# Mutating a nanobody against PurS

The target is the phosphoribosylformylglycinamidine synthase subunit PurS from Cyanobacteriota.

Target sequence: MKFKAQVYVTLRPSVLDPAGTAVQSAMKQMDYHVESVRIGKYVEVVLEAENEDQAKEQLDQVCDRLLANPVIENYCFELTNLALVEAI

Starting nanobody, numbered sequentially rather than by an antibody scheme: EVQLVESGGGQVETGGSLRLSCQASGSTFYSYEMAWFRQRPGKEREFVATIRGYGSRITYGSSVKGRFTISRDNAKSTVYLQMNSLKPEDTAVYYCYAEWGYYESWGQGTQVTVSS

Structure prediction before any mutation:
Amino acid sequence: MKFKAQVYVTLRPSVLDPAGTAVQSAMKQMDYHVESVRIGKYVEVVLEAENEDQAKEQLDQVCDRLLANPVIENYCFELTNLALVEAI
Amino acid sequence: EVQLVESGGGQVETGGSLRLSCQASGSTFYSYEMAWFRQRPGKEREFVATIRGYGSRITYGSSVKGRFTISRDNAKSTVYLQMNSLKPEDTAVYYCYAEWGYYESWGQGTQVTVSS
């Protein structure tokens, strides 16, 4: 089965984000009422797996080993079964 | 928003065991990093254990390694902390913690008391 994963990789909440802070400051100077800004990476992965649980397990490993630096970054992801989308 | 509810705390004798549970809300629990922290009387909150969604990484604090075991059941959206060989210094409020991307959430805490 084919799956599409939407992966979000961000700095951990405790890690400073200078780029996000700079954007926040710029938005405040433009009179936007903003509480915080955090900047991260968005990664789309299309993969094949036997089932949804296998796909999730593979994504958890790939995110931990490759897509995120586990010291300073965290991740989450959402899966879509492309076979179901194509059938509709 | 992820909500976390701990249970299983209580009083136990030195050398005893307890199992803490933390029920999480949310549709993507399987991708969350789940953890336990504790706050001993008069101390700052300290790390106990963490587990990735499918166990790709499990880490323990040095004071609990070999005695505590973290696990999770993704079908039930639940994380566990099995505490064995408990000591009086393990007396603390234990907090469940979830981290997903930038966001984090804390439980309200459950008291564990280990008597001499």

All structures and binding effects here are computed predictions, not experimental measurements.

## S56Y and E99R

The binder's Ser56, in CDR2, hydrogen-bonds to the target's Asp60 and touches Gln61 and Asp64. Glu99, in CDR3, forms a salt bridge with the target's Arg12 and hydrogen bonds with Asn74. If the binder takes on S56Y and E99R, its engagement will likely be impaired, so the starting design remains the template, our best so far.

Tyr56 bonds to the target's Glu57 instead, Arg99 loses the bridge and the bonds, and CDR3's backbone lets go of the target's Thr10. A positive charge near Arg12 is a plausible culprit, though either mutation could contribute.

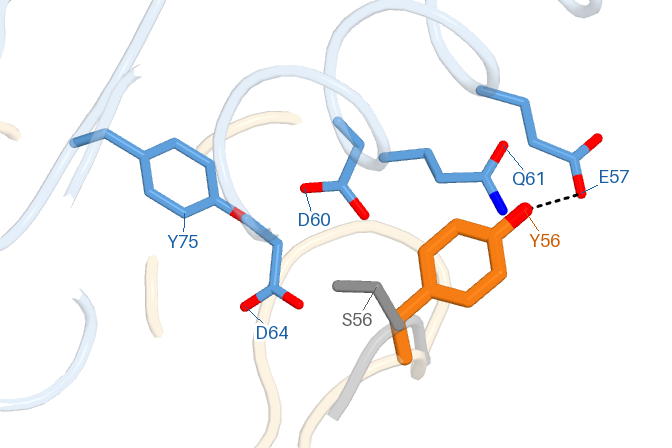
S56Y, old side chain in gray and new in orange, with the target's Glu57, Asp60, Gln61, Asp64 and Tyr75 in blue. The close-ups each come from a single predicted structure, whose polar contacts are dashed; a bond that most other predictions lack is treated as absent in the text.

## G53L

Gly53 in CDR2 only grazes the target's Asp60. With G53L present, the binder's hold is predicted to tighten, and this mutant becomes the template.

Leu53 lies against the target's Tyr75, Cys76 and Phe77, and the binder's Tyr54 now reaches Phe77 too. CDR1 gives up some contacts, but covering this largely hydrophobic strand probably outweighs them.

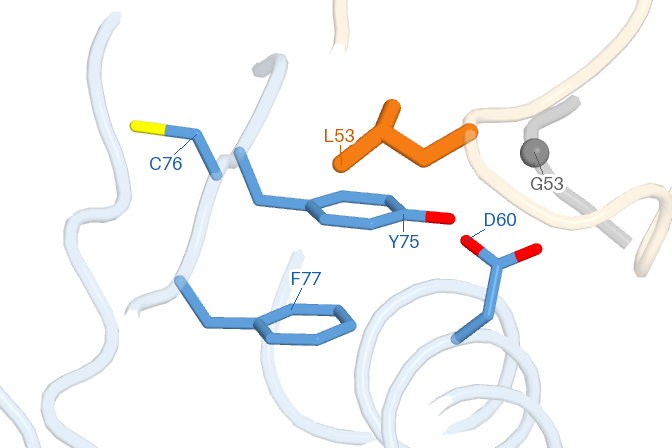
G53L with the target's Asp60, Tyr75, Cys76 and Phe77.

## S31R

Ser31 in CDR1 now just brushes the target's Cys76. Given S31R, the model expects essentially unaltered binding, and the template stays.

Arg31 rests on Cys76 and forms a salt bridge with the target's Glu78. The cost of desolvating and ordering a long, charged side chain may cancel the benefit.

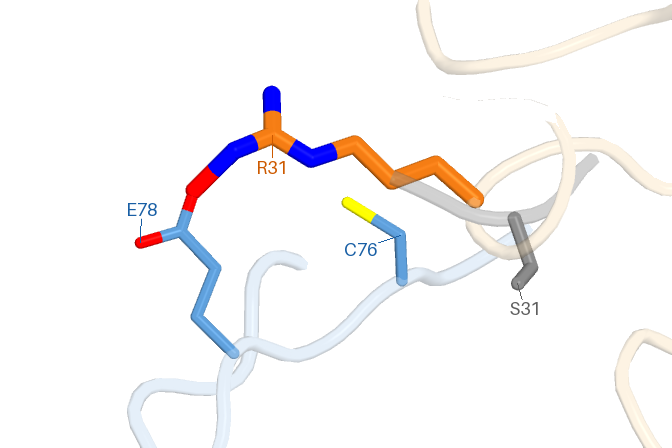
S31R with the target's Cys76 and Glu78.

## R52T

Arg52 in CDR2 touches the target's Tyr75 and forms a salt bridge with Asp64, but also sits near the positive Arg12. The predicted consequence of R52T is a gain in binding, so it joins G53L in the template.

Thr52 hydrogen-bonds to the target's Asp60, as does the backbone of the binder's Leu53. The compact threonine may let the loop settle against this helix. Charge relief is a less certain explanation, since the binder's Arg57 now lies near Arg12.

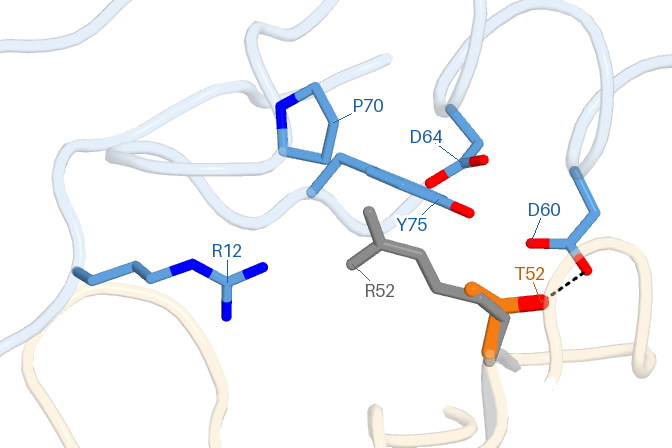
R52T with the target's Arg12, Asp60, Asp64, Pro70 and Tyr75.

## R57V and Y102L

Arg57 in CDR2 makes a salt bridge with the target's Asp64, while Tyr102 in CDR3 leans on the target's Arg38. Comparing R57V plus Y102L with the template, predicted binding favors the template.

Both new side chains still touch those partners, but valine cannot pair with a charge. The lost bridge may matter more than escaping Arg12, although losing the aromatic ring could also hurt.

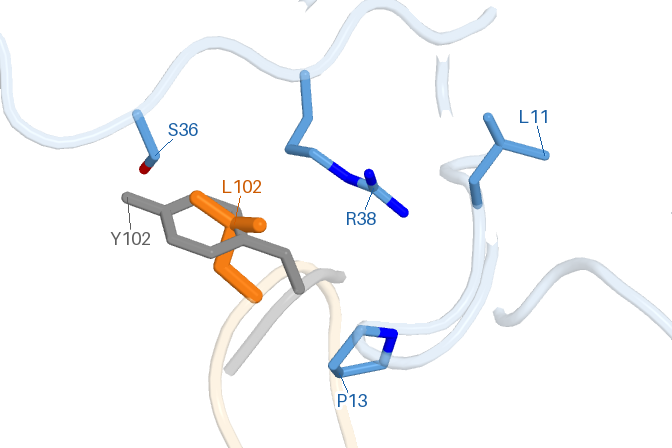
Y102L with the target's Leu11, Pro13, Ser36 and Arg38.

## Y103Q

Tyr103 in CDR3 hardly reaches the target's Pro13. Y103Q leaves predicted binding flat and is not kept.

Gln103 is just as peripheral, which probably explains the indifference. The binder's Trp100 slips off the target's Cys76 at no apparent cost.

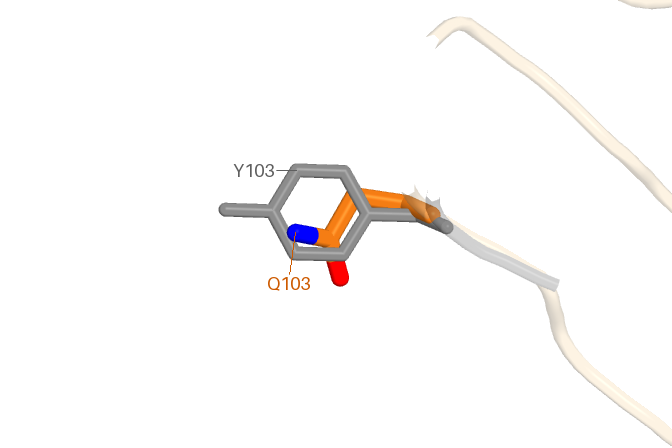
Y103Q, with no target residue close enough to draw.

## S31R and Y103Q

In the current template, Ser31 has no steady partner and Tyr103 only skims the target's Pro13. If the binder takes on both mutations, its engagement will likely be preserved, and the template is unchanged.

Arg31 again finds the target's Cys76 and Glu78, while Gln103 stays at the margin. Two individually neutral mutations remain neutral together.

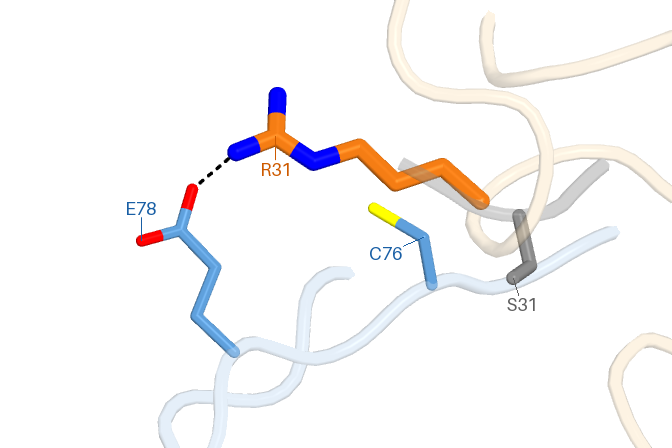
S31R with the target's Cys76 and Glu78.

## T52N and Y102R

The binder's Thr52 hydrogen-bonds to the target's Asp60, and Tyr102 lies against Arg38. With T52N and Y102R, the hold is expected to loosen, so neither is kept.

Asn52 retains the bond, while Arg102 stays by Arg38 and adds a hydrogen bond to the target's Ser36. The contacts show no obvious loss. Adjacent positive charges or a poorer fit for asparagine could be responsible.

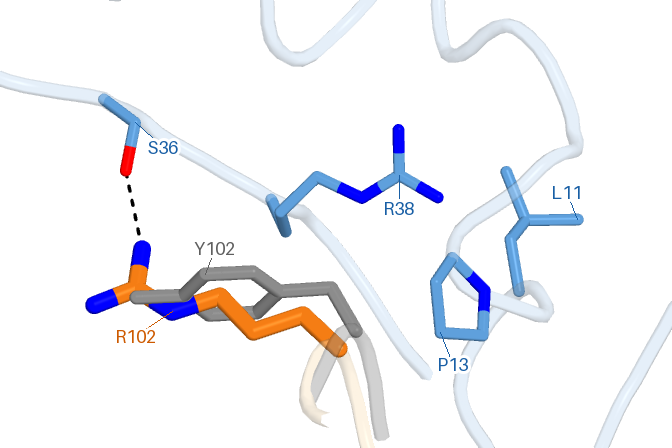
Y102R with the target's Leu11, Pro13, Ser36 and Arg38.

## Y54R and E99S

Tyr54 in CDR2 nestles against the target's Lys56, Asp60 and Phe77, while Glu99 engages Arg12, Pro13 and Asn74. Given Y54R and E99S, the model expects greatly diminished binding, and the template stands.

The mutant cannot be placed reliably on the target, so there are no new contacts to interpret. Removing an aromatic contact and a salt bridge together may undermine both loops.

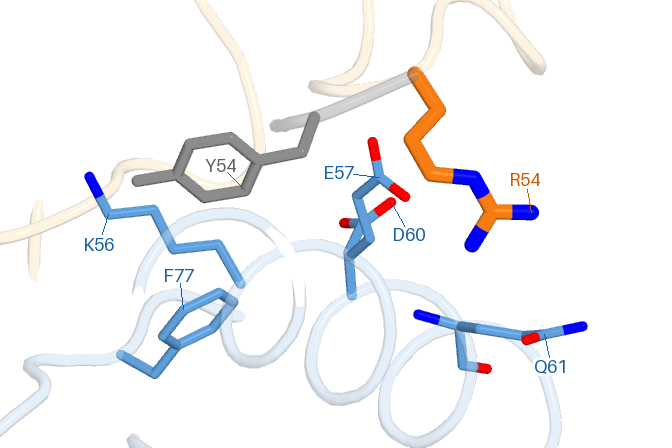
Y54R with the target's Lys56, Glu57, Asp60, Gln61 and Phe77.

## E99Q and Y102V

The binder's Glu99 pairs with the target's Arg12, and Tyr102 rests on Arg38. The computed consequence of E99Q with Y102V is a loss in binding, and both are dropped.

Gln99 hydrogen-bonds to Arg12 and Asn74 but lacks the charge for a salt bridge. Val102 still touches Arg38 with a smaller side chain. Either could account for the decline.

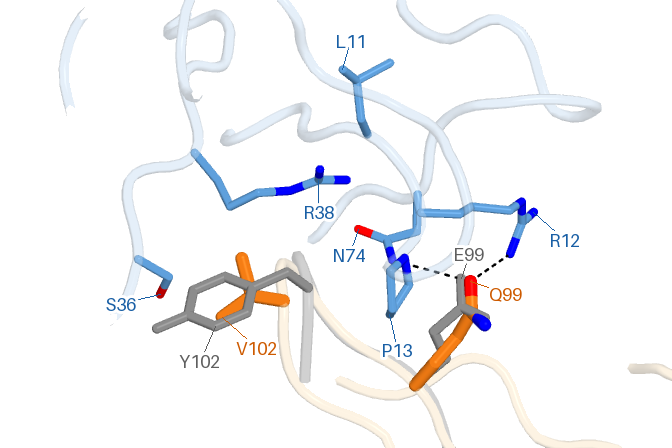
E99Q and Y102V with the target's Leu11, Arg12, Pro13, Ser36, Arg38 and Asn74.

## Y103V

The binder's Tyr103 makes only glancing contact with the target's Pro13. Y103V against the template is a predicted tie, so tyrosine stays.

Val103 is equally remote, though neighboring Tyr102 now touches Pro13. With aromatic, polar and branched residues all tolerated, position 103 seems to contribute little.

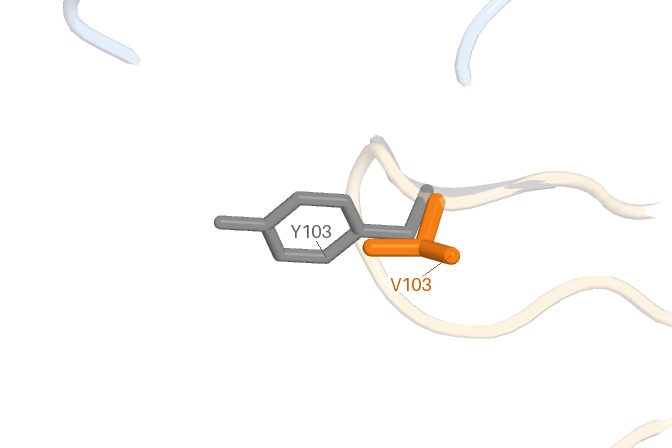
Y103V, with no target residue near enough to show.

## T52S

The binder's Thr52 offers a hydrogen bond to the target's Asp60. T52S sends predicted binding down, and threonine is retained.

Ser52 makes the same bond, so the contacts do not explain the difference. Threonine's extra methyl group may fill space or steady the loop.

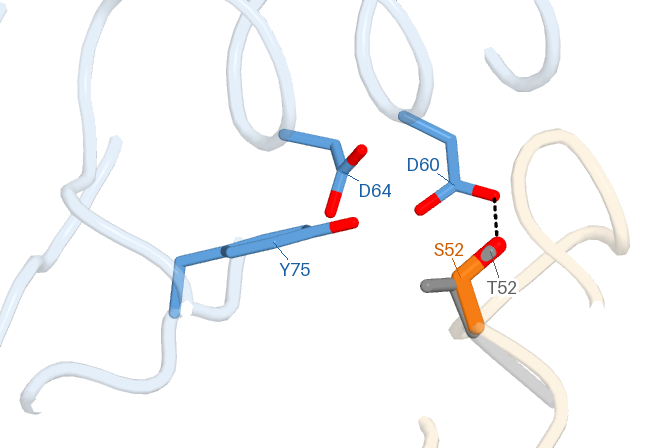
T52S with the target's Asp60, Asp64 and Tyr75.

## E33T

Glu33 in CDR1 shares the target's Arg12 with Glu99, each forming a salt bridge. If the binder takes on E33T, its engagement will likely suffer, so the template holds.

Thr33, shorter and uncharged, has no lasting contact with the target. As a lone mutation, this is good evidence that Arg12 favors an acidic partner here.

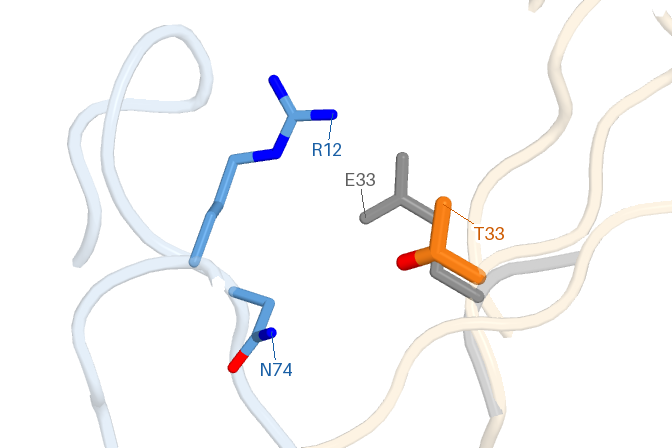
E33T with the target's Arg12 and Asn74.

## S31Y and W100Y

The binder's Ser31 has no regular contact, while Trp100 in CDR3 sits against the target's Cys76. With S31Y and W100Y, the hold is predicted to tighten, and both enter the template.

Tyr31 covers Cys76 and the target's Glu78, hydrogen-bonding to the latter, and Tyr100 keeps the Cys76 contact. A rigid ring with a polar tip may suit this strand better than arginine did, but neither mutation is tested alone, so the credit belongs to the pair.

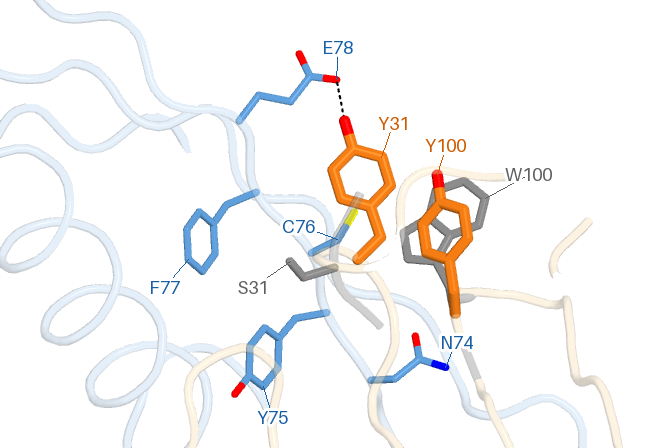
W100Y and S31Y with the target's Asn74, Tyr75, Cys76, Phe77 and Glu78.

## Y54R

The binder's Tyr54 touches the target's Lys56, Asp60 and Phe77. Given Y54R alone, the model expects much weaker binding, and the mutant is set aside.

Arg54 gains a salt bridge with the target's Asp53 but leaves Phe77. The binder's Tyr31 also loses its bond to Glu78, and Leu53 leaves Cys76. The aromatic ring apparently supports packing that a new charge pair cannot replace.

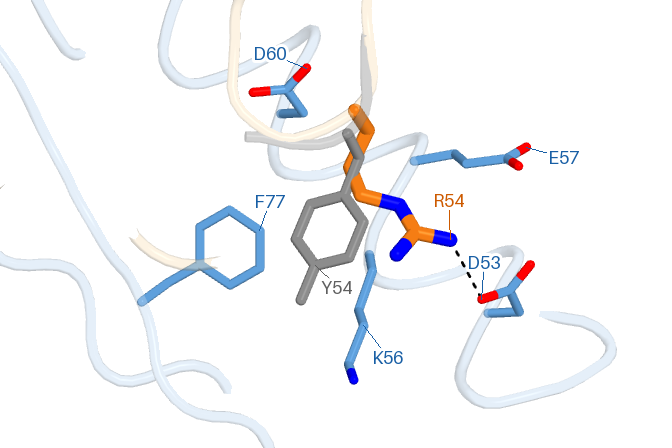
Y54R with the target's Asp53, Lys56, Glu57, Asp60 and Phe77.

## T52R and Y102M

The binder's Thr52 bonds to the target's Asp60, and Tyr102 contacts Arg38. T52R with Y102M brings a predicted loss in binding, leaving the template in place.

Arg52 regains the target's Asp64 and Tyr75 but again approaches Arg12, and Leu53's backbone bond to Asp60 disappears. Met102 only grazes the surface. This fits the earlier preference for threonine, though methionine may add to the cost.

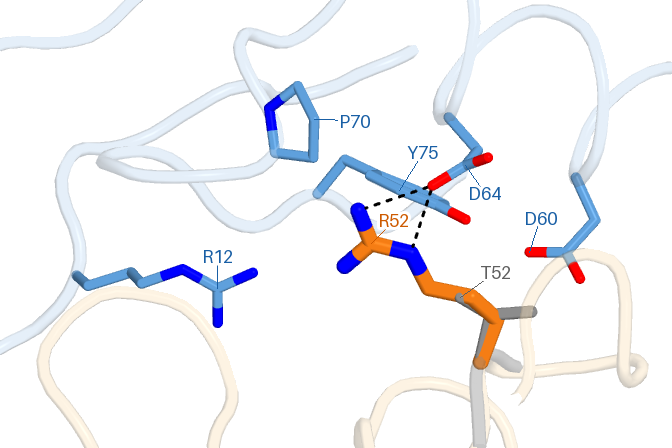
T52R with the target's Arg12, Asp60, Asp64, Pro70 and Tyr75.

## Y31D and Y54A

The binder's Tyr31 engages the target's Cys76 and Glu78, while Tyr54 contacts Lys56, Asp60 and Phe77. Set against Y31D plus Y54A, the template has a large predicted advantage.

Asp31 scarcely meets the target and may be repelled by Glu78. Ala54 keeps the backbone bond to Asp60 but, like arginine, misses Phe77. Both lost rings probably contribute.

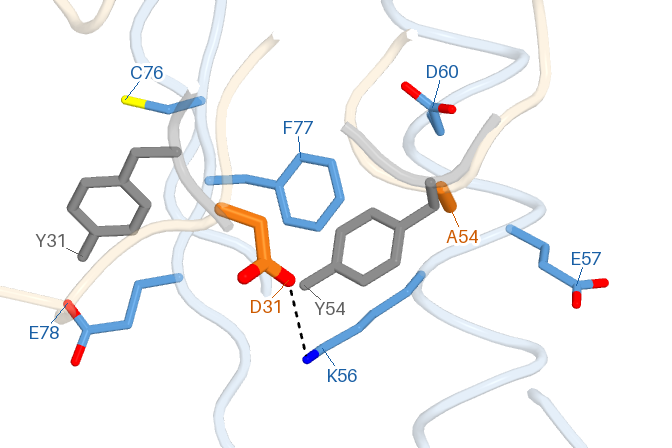
Y54A and Y31D with the target's Lys56, Glu57, Asp60, Cys76, Phe77 and Glu78.

## L53Y

The binder's Leu53 fits against the target's Tyr75 and Cys76, with its backbone bonded to Asp60. L53Y sends predicted binding sharply down and is not adopted.

No trustworthy arrangement of the complex emerges, so the reason is uncertain. A space that glycine leaves empty and leucine fills may be too small for tyrosine.

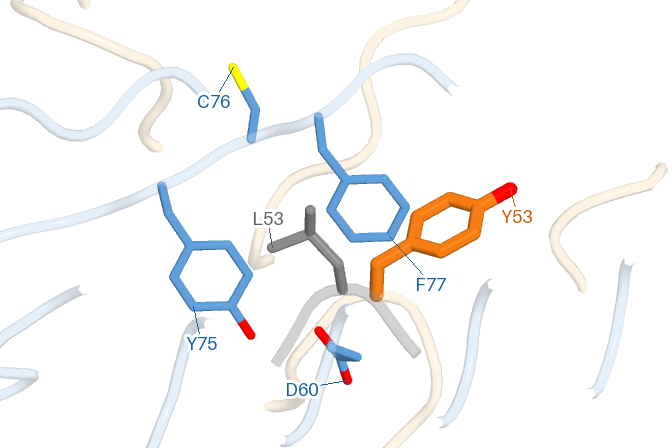
L53Y with the target's Asp60, Tyr75, Cys76 and Phe77.

## The final design

The best design is the template carrying S31Y, R52T, G53L and W100Y. It is predicted to bind far better than the starting nanobody, with a confidently modelled interface.

Final sequence: EVQLVESGGGQVETGGSLRLSCQASGSTFYYYEMAWFRQRPGKEREFVATITLYGSRITYGSSVKGRFTISRDNAKSTVYLQMNSLKPEDTAVYYCYAEYGYYESWGQGTQVTVSS

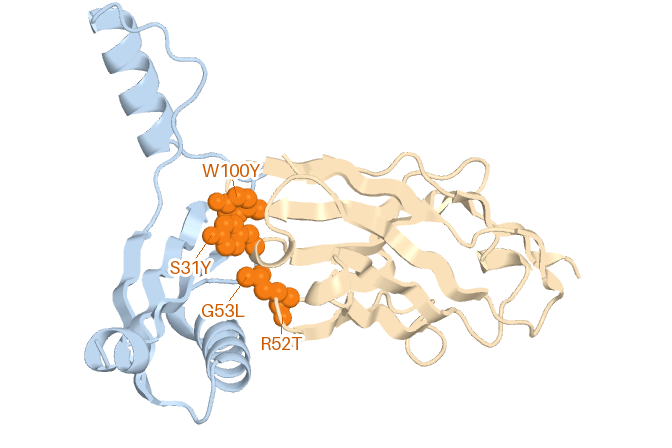
The final complex, with the target in pale blue, the binder in pale orange and side chains that differ from the start as orange spheres.

## What PurS wants from a binder

The predictions favor nonpolar cover for the target's Tyr75 to Phe77 strand: a medium-sized leucine at binder position 53 and an aromatic tyrosine at 54. Tyrosines at 31 and 100, favored as a pair, extend that cover over Cys76 and Glu78.

On the neighboring helix, the target's Asp60 collects hydrogen bonds from the binder's Thr52, Ser56 and CDR2 backbone, while Asp64 pairs with Arg57. The target's Arg12 favors acidic partners at binder positions 33 and 99, and Arg38 sits against Tyr102. Positions 56, 57, 99 and 102 only ever change alongside another mutation, so their preferences are less certain. Position 103 appears flexible.

The predictions argue against removing the ring at 54, putting tyrosine at 53, replacing Thr52 even with serine, or stripping the acids that face Arg12. They also caution against chasing salt bridges for their own sake: a new one at 31 brings no predicted gain, and one at 54 comes with a large predicted loss.